Researcher: The target is an HPt domain-containing protein from Persicobacter, with this sequence: MSKLTDLTYLKSVCDGDSSFMTEMIETFLQGTPEIIDQLKVACKNQNWAEVGAVAHKVKPSITFMGIESMKDLILDIEHSGKDARNVEKLLGKIEEFENGCEMAYQELRETIAEINA

The starting binder is this nanobody: DVQLVESGGGLVQPGGSLRLSCAASGRTLRGYIMGWFRQAPGKEREFVVAIFGEDLTLDAVSLEGRFTISRDNAKNTVYLQINSLRPEDTAVYYCASGRGDPLNFMDKDSGVDYWGQGTLVTVSS

The predicted pose of the binder on its target:
């Protein structure tokens, strides 16, 4: 099966430094759940601009981890928040994004284990 | 150790453009996140724009695409092109560099390892 993550870009950035690559992956694993919680809280408070702002900030991390399947979704969440459009569906989209990230977390933990082997 | 030295600040007219440079010395910053922050009088330092890796860039949403970053790894230098300048863009602009996750870098200065001394941009009103 195809992986959800494509780490080609991250490997190029880290230039063979496995410790650096591990650190970047671990920072993503630790920080992204907090960002998703911020998205949910903002959405439930109907703070659409904040949903857009938080979604905007996570885009580079999605690209670094090569989670291509989530790029359109996070962009849609960002624009829905920024423009206050389709907001009735926004929490569901954030939860879909959360689920996709959780599957990516599994792959990334396996990658760290392989680096450390 | 690394020093970041900004240049190119000055006085400009509203609607004008300005190009800032940030030269790094001490060692190459290949693979580092490079970016720009600014601090207007009486305000907290704020994120402006960053480049992650070779060509992945992200600006602050409020800047409406007027700020463009580029990097030249051979010269260990980053550039900030500022277009359509407004009086509210008046600030000291700081070059910044760091390793790690983009979120840490953009979320204030928690992911910044090196700061420049700053260059003043003044937009006349």
């Amino acid at each position: 099966m195809s992986k959800l993550t494509d780490l080609t870009y991250l490997k190029s950035v880290c230039d063979g430094d496995s410790s650096f690559m591990t650190e970047m992956i671990e920072t993503f694993l630790q920080g992204t759940p907090e960002i998703i919680d911020q998205l949910k809280v903002a959405c439930k408070n109907q703070n659409w601009a904040e949903v857009g702002a938080v979604a905007h900030k996570v885009k580079p991390s999605i690209t670094f981890m090569g989670i291509e399947s989530m790029k359109d979704l996070i962009l849609d969440i960002e624009h829905s928040g920024k423009d206050a459009r389709n907001v009735e569906k926004l929490l569901g989209k954030i939860e879909e994004f959360e689920n996709g990230c959780e599957m990516a977390y599994q792959e990334l933990r396996e990658t760290i284990a392989e680096i450390n082997a | 150790d690394v020093q970041l030295v900004e240049s190119g600040g000055g006085l400009v007219q509203p609607g004008g453009s300005l190009r800032l440079s940030c030269a790094a010395s001490g060692r190459t910053l290949r693979g580092y996140i490079m970016g720009w922050f600014r601090q207007a009088p009486g305000k907290e330092r704020e994120f402006v724009v960053a480049i992650f890796g070779e060509d992945l860039t992200l600006d602050a949403v409020s800047l409406e695409g007027r700020f463009t970053i580029s990097r030249d790894n051979a010269k260990n230098t980053v550039y900030l092109q500022i277009n359509s300048l407004r009086p509210e863009d008046t600030a000291v602009y700081y070059c910044a560099s760091g390793r790690g996750d983009p979120l840490n870098f953009m979320d204030k200065d928690s992911g910044v390892d090196y700061w420049g001394q700053g260059t003043l941009v003044t937009v006349s009103s």

Modeller: All structures and binding outcomes here are computed predictions, with no laboratory measurement behind them.

Researcher: Numbering each chain sequentially, how does the nanobody fare with L56V/L103R?

Modeller: It ranks lower than the starting design, which remains the parent. In CDR2, valine keeps leucine's contacts with target P60 and T63 but misses F64. In CDR3, arginine keeps target I35 but loses K57 and V58, and binder R99 loses its salt bridge to target E23. Poorer hydrophobic packing at either site could be responsible.

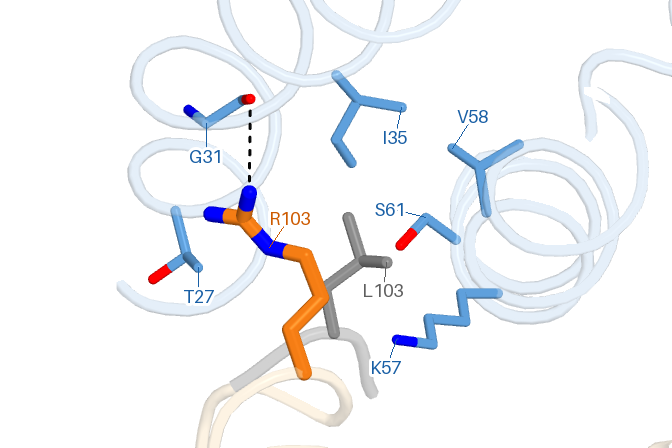
L103R near target I35, K57 and V58, with the old side chain gray, the new one orange and target residues blue. In every panel, a dashed line is a polar contact in that particular model; the discussion ignores those that don't recur across predictions.

Researcher: What about R99Y/L103I, both in CDR3?

Modeller: That candidate ranks far lower. In the parent, R99 lies against target F20 and pairs with E23, while binder L103 meets target I35, K57 and V58. The candidate cannot be placed reliably on the target, so its contacts offer no explanation.

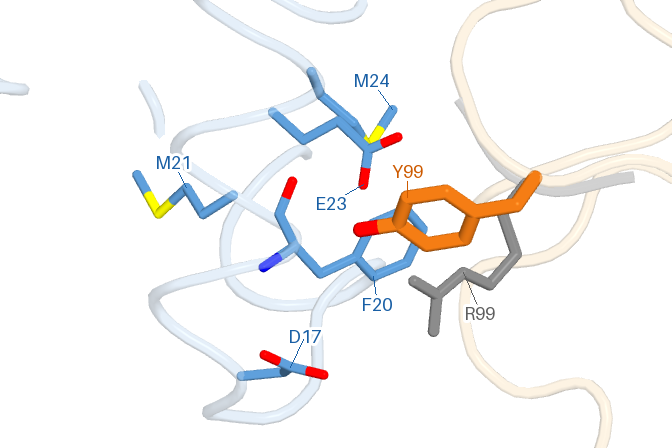
R99Y overlaid on the parent's pose, near target D17, F20 and E23.

Researcher: And L56N alone?

Modeller: It falls far below the parent, with no dependable binding arrangement predicted. Leucine rests on target P60, T63 and F64. Asparagine is similar in size but polar, which suggests that this patch needs a hydrophobic partner.

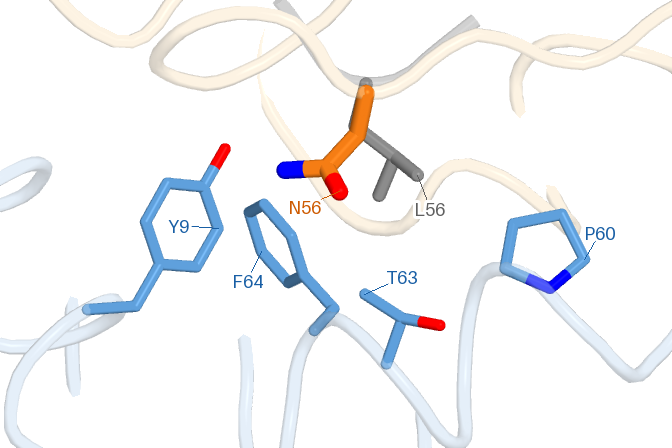
L56N beside target Y9, P60, T63 and F64.

Researcher: What does D59H do in CDR2?

Modeller: It ranks about level, and the parent is kept. Both residues hydrogen-bond to target H56 through their backbone, which probably explains why the side chain matters little.

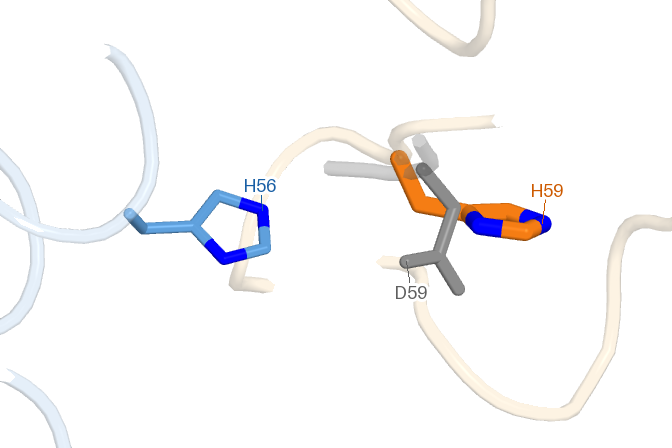
D59H beside target H56.

Researcher: How does G53Y/L56I compare, in the same loop?

Modeller: It ranks higher and becomes the parent. Glycine only grazes the target, whereas tyrosine packs against its V13, M24 and F64. Isoleucine keeps target P60, T63 and F64 and adds Y9. The backbone of binder D55 also bonds to target Y9, and binder R99 moves its salt bridge from target E23 to D17. Fuller coverage of the hydrophobic surface plausibly helps, though the substitutions cannot be credited separately.

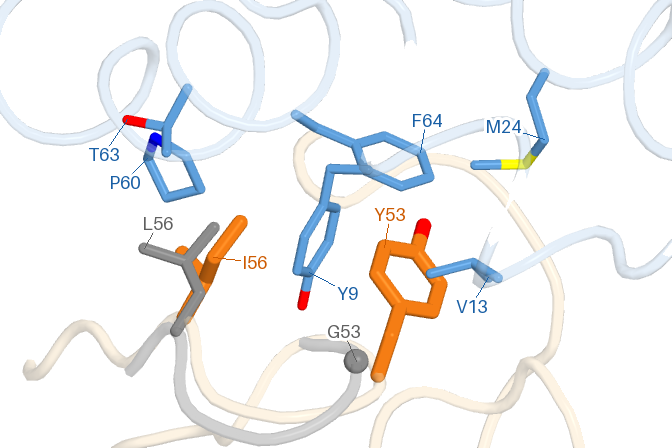
G53Y/L56I among target Y9, V13, M24, P60, T63 and F64.

Researcher: What happens with D59T/R99M?

Modeller: This one ranks lower. Threonine preserves the backbone bond to target H56. Methionine still touches target F20 but, being neutral, gives up the salt bridge to D17. That loss may be the cost, although the threonine could contribute.

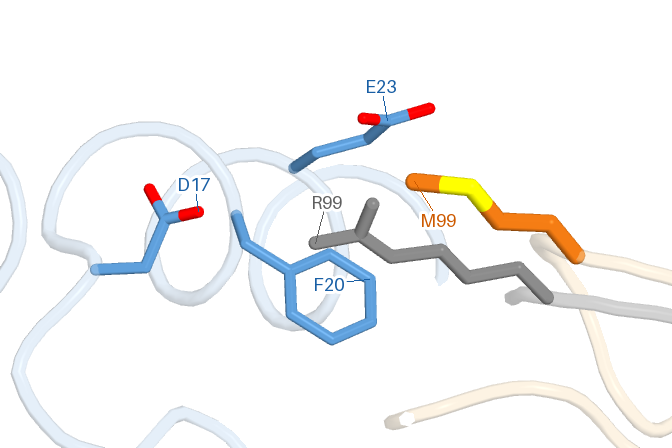
R99M near target D17, F20 and E23.

Researcher: And D55I/L58D in CDR2?

Modeller: It ranks much lower. Isoleucine trades hydrogen bonds to target Y9 for packing against Y9, T63 and F64. Aspartate replaces leucine's packing against target H56 and P60 with a backbone bond to H56. Binder F52 also loses its backbone bond to target Y9, so the pair seems to unsettle the loop.

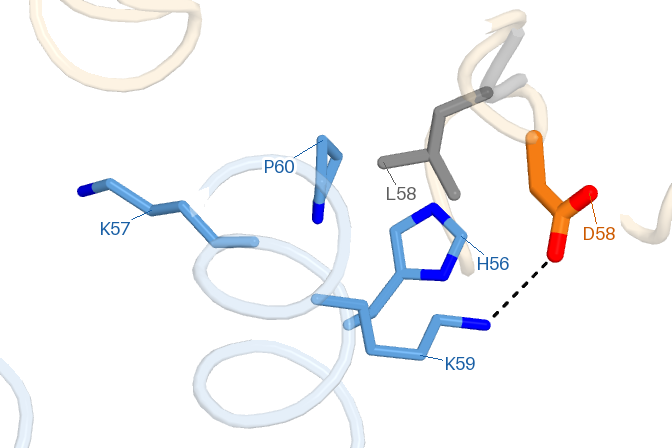
L58D beside target H56, K57, K59 and P60.

Researcher: Where does G31W/N104T land?

Modeller: Lower than the parent. In CDR1, glycine only brushes target V13 and F20, while tryptophan bonds to the V13 backbone and lies against D15, D17 and F20. In CDR3, threonine skims target T27 where asparagine has no stable contact. However, binder D55 loses its backbone bond to target Y9, and binder I56 loses target F64. Those CDR2 losses may outweigh the gains.

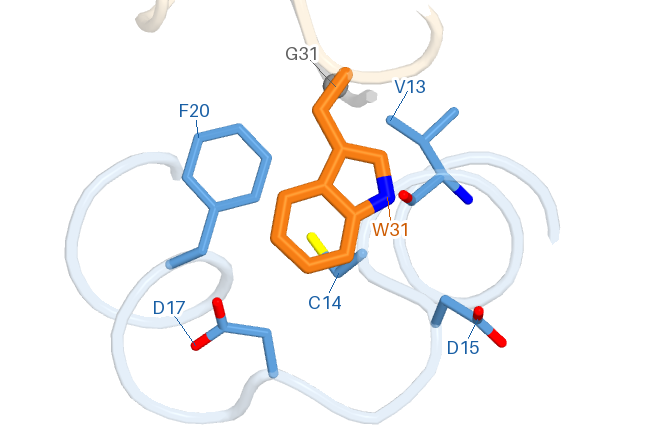
G31W near target V13, D15, D17 and F20.

Researcher: What about L58V by itself?

Modeller: It ranks far lower. Valine touches target H56 and P60 just as leucine does, yet binder F52, E54 and D55 all lose their backbone bonds to target Y9. A shorter side chain that branches near the backbone may shift how the whole loop sits.

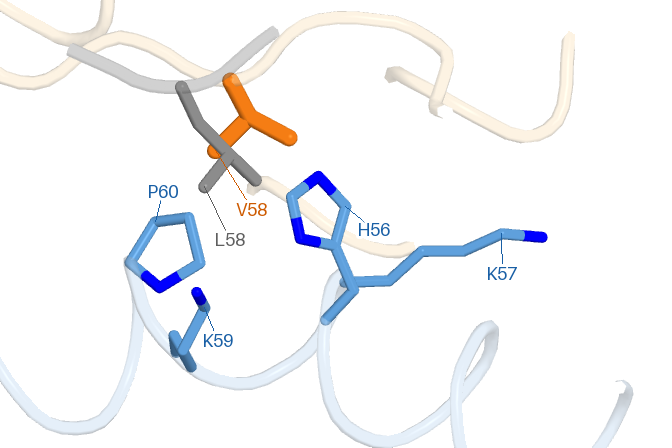
L58V beside target H56, K57, K59 and P60.

Researcher: How does F52Y/R99V fare?

Modeller: It ranks higher, and both substitutions carry forward. In CDR2, tyrosine keeps phenylalanine's backbone bond to target Y9 and its packing against P60. Valine loses the salt bridge to target D17 and hardly reaches F20. Elsewhere, binder I56 gains a backbone bond to target Y9, and binder L103 reaches target G31. Contacts at the substituted positions do not themselves explain the gain.

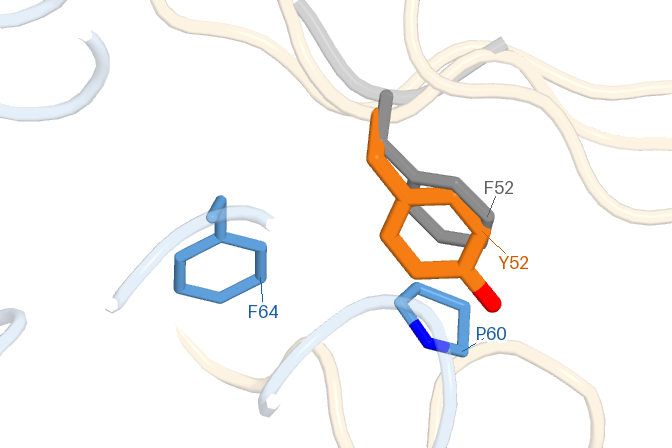
F52Y beside target P60 and F64.

Researcher: And L58M/V99L?

Modeller: That candidate ranks lower. Methionine keeps target H56 and P60 and adds K59, while the new leucine loses even valine's faint touch on target F20. Binder I56 comes away from target P60, and binder framework residue V61 from target H56. Methionine may disturb its neighbours, but its effect is not isolated.

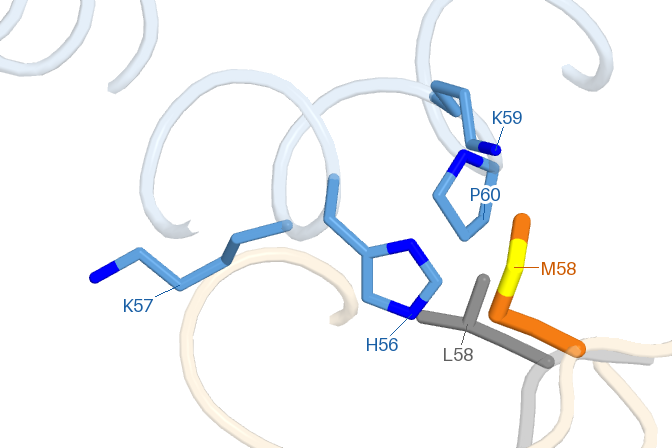
L58M beside target H56, K57, K59 and P60.

Researcher: What comes of I56L/L58E?

Modeller: It ranks far lower, and no reliable complex emerges. The parent's I56 contacts target Y9, P60, T63 and F64, and its L58 covers target H56 and P60. Putting a charge into that packing is a plausible cause, though the reshaped neighbour could also matter.

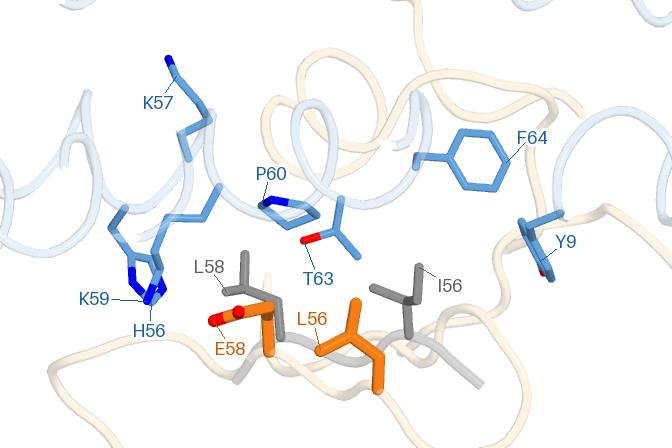
I56L/L58E among target Y9, H56, P60, T63 and F64.

Researcher: What does L58D do on its own?

Modeller: It drops far below the parent and has no trustworthy placement on the target. Here a single substitution is enough. Short, charged aspartate presumably cannot replace leucine's nonpolar surface against the rings of target H56 and P60.

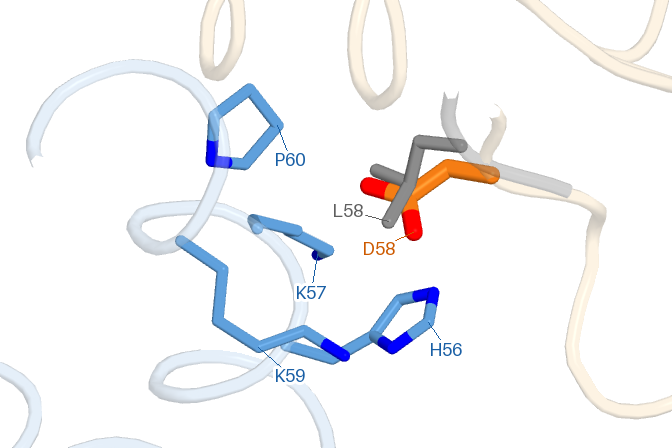
L58D near target H56, K57, K59 and P60.

Researcher: How about V99R?

Modeller: It ranks higher and is the new parent. Arginine packs against target F20, which valine scarcely reaches, and R30 in the binder's CDR1 gains a salt bridge to target D15. A long, positive side chain seems to suit this aromatic site with acidic neighbours, even without its own salt bridge. The candidate also differs from the earlier G53Y/L56I parent only by F52Y, so that tyrosine now earns separate credit.

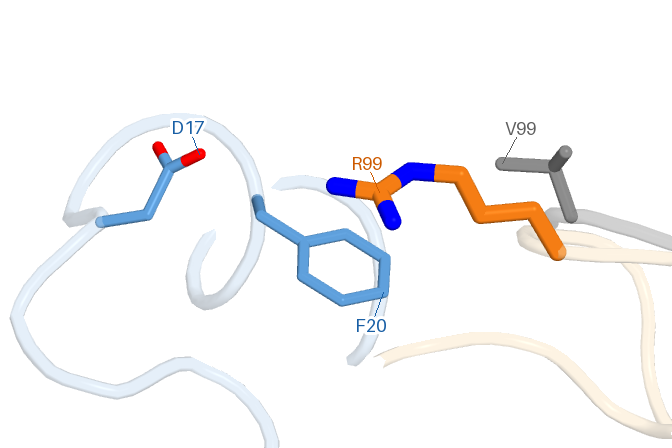
V99R beside target D17 and F20.

Researcher: What is the result for Y52L/P102L?

Modeller: A much lower rank. Binder L52 only brushes target Y9, losing tyrosine's backbone bond there and its packing against P60. In CDR3, L102 meets target P60 where proline meets F64. Binder Y53 also loses target M24, and binder E54 loses target S12 and V13, suggesting that the pair displaces CDR2.

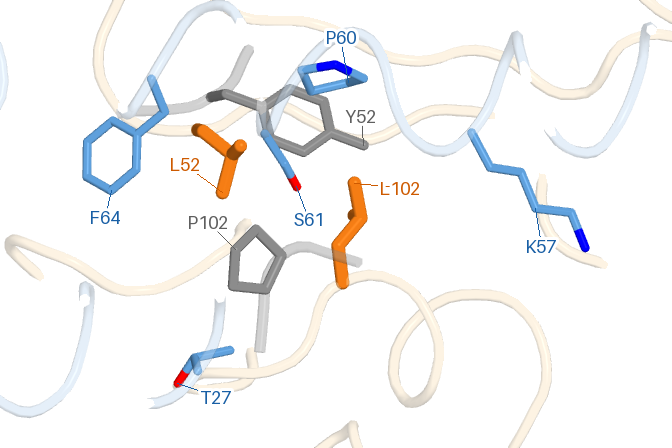
Y52L/P102L near target T27, K57, P60, S61 and F64.

Researcher: And L58T/M106D?

Modeller: It ranks far lower. Threonine keeps target P60 but hydrogen-bonds to H56 instead of packing against it. In CDR3, methionine lies across target H56 and K57, whereas aspartate hardly touches K57, and binder D107 loses its salt bridge to that lysine. Both substitutions remove nonpolar surface, so either could be responsible.

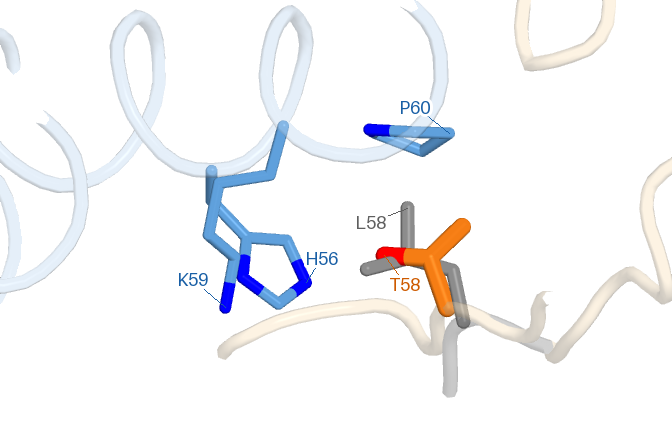
L58T beside target H56, K59 and P60.

Researcher: Where does Y52D rank?

Modeller: Far lower, with no convincing bound arrangement. The parent's tyrosine lays its ring against target P60 while its backbone bonds to Y9. A small, charged aspartate probably cannot supply the packing that holds this stretch in place.

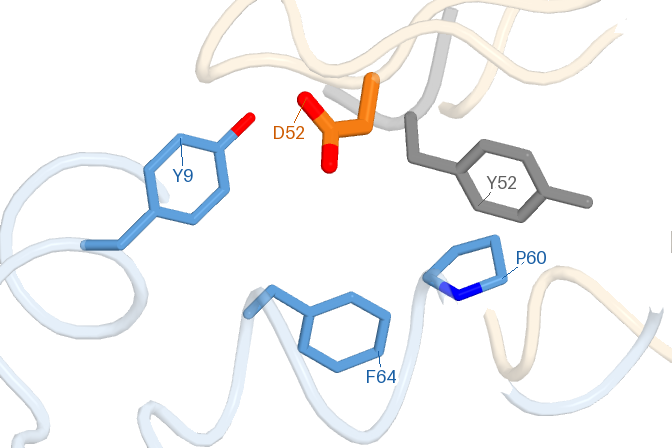
Y52D overlaid on the parent's pose, near target Y9, P60 and F64.

Researcher: What about Y52L/G111L?

Modeller: It too ranks far lower. Here binder L52 keeps the backbone bond to target Y9 and the contact with P60, and CDR3 position 111 has no lasting target contact before or after. Other links disappear: binder E54 to target S12, binder G100 to target T27, and binder P102 to target F64. The effect appears indirect and cannot be assigned to either substitution.

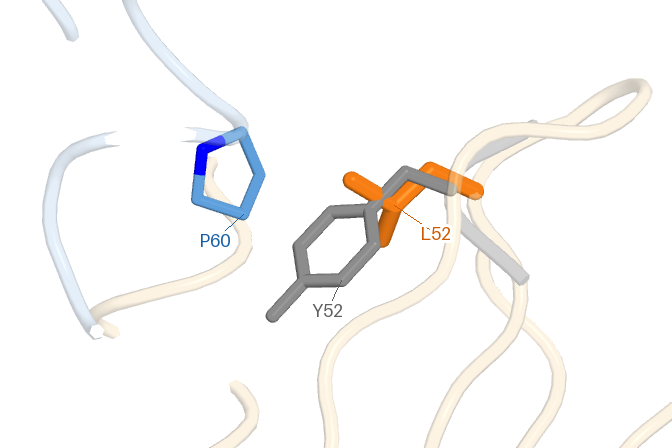
Y52L beside target P60.

Researcher: Which design ranks highest overall?

Modeller: The one carrying F52Y/G53Y/L56I, with the original R99 restored. It ranks far higher than the start, and its interface is predicted with confidence.

Its sequence is: DVQLVESGGGLVQPGGSLRLSCAASGRTLRGYIMGWFRQAPGKEREFVVAIYYEDITLDAVSLEGRFTISRDNAKNTVYLQINSLRPEDTAVYYCASGRGDPLNFMDKDSGVDYWGQGTLVTVSS

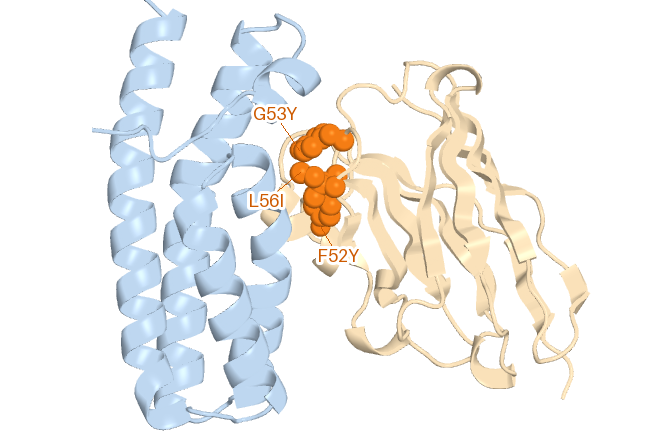
The whole final complex, with the target pale blue, the binder pale orange and the side chains that differ from the start as orange spheres.

Researcher: What does this target want from a binder?

Modeller: The predictions favor a CDR2 whose backbone hydrogen-bonds to target Y9 while its side chains cover the nearby hydrophobic surface. That means tyrosine at binder position 52 against target P60, and leucine at binder position 58 against target H56 and P60. Binder Y53 and I56, favored as a pair, together cover target V13, M24, T63 and F64. Binder position 59 works through its backbone and tolerates histidine.

In CDR3, arginine is favored at position 99, against target F20. The best design also keeps binder P102 on target F64, binder L103 on target I35 and V58, and binder M106 and D107 at target K57. No single substitution tests those residues, so their importance is less certain.

The predictions argue against small polar or charged residues at binder positions 52, 56 and 58, and even against valine at 58. They also discourage adding contacts at the expense of existing ones in CDR2, since modelled binding appears to depend on how well that whole loop stays seated.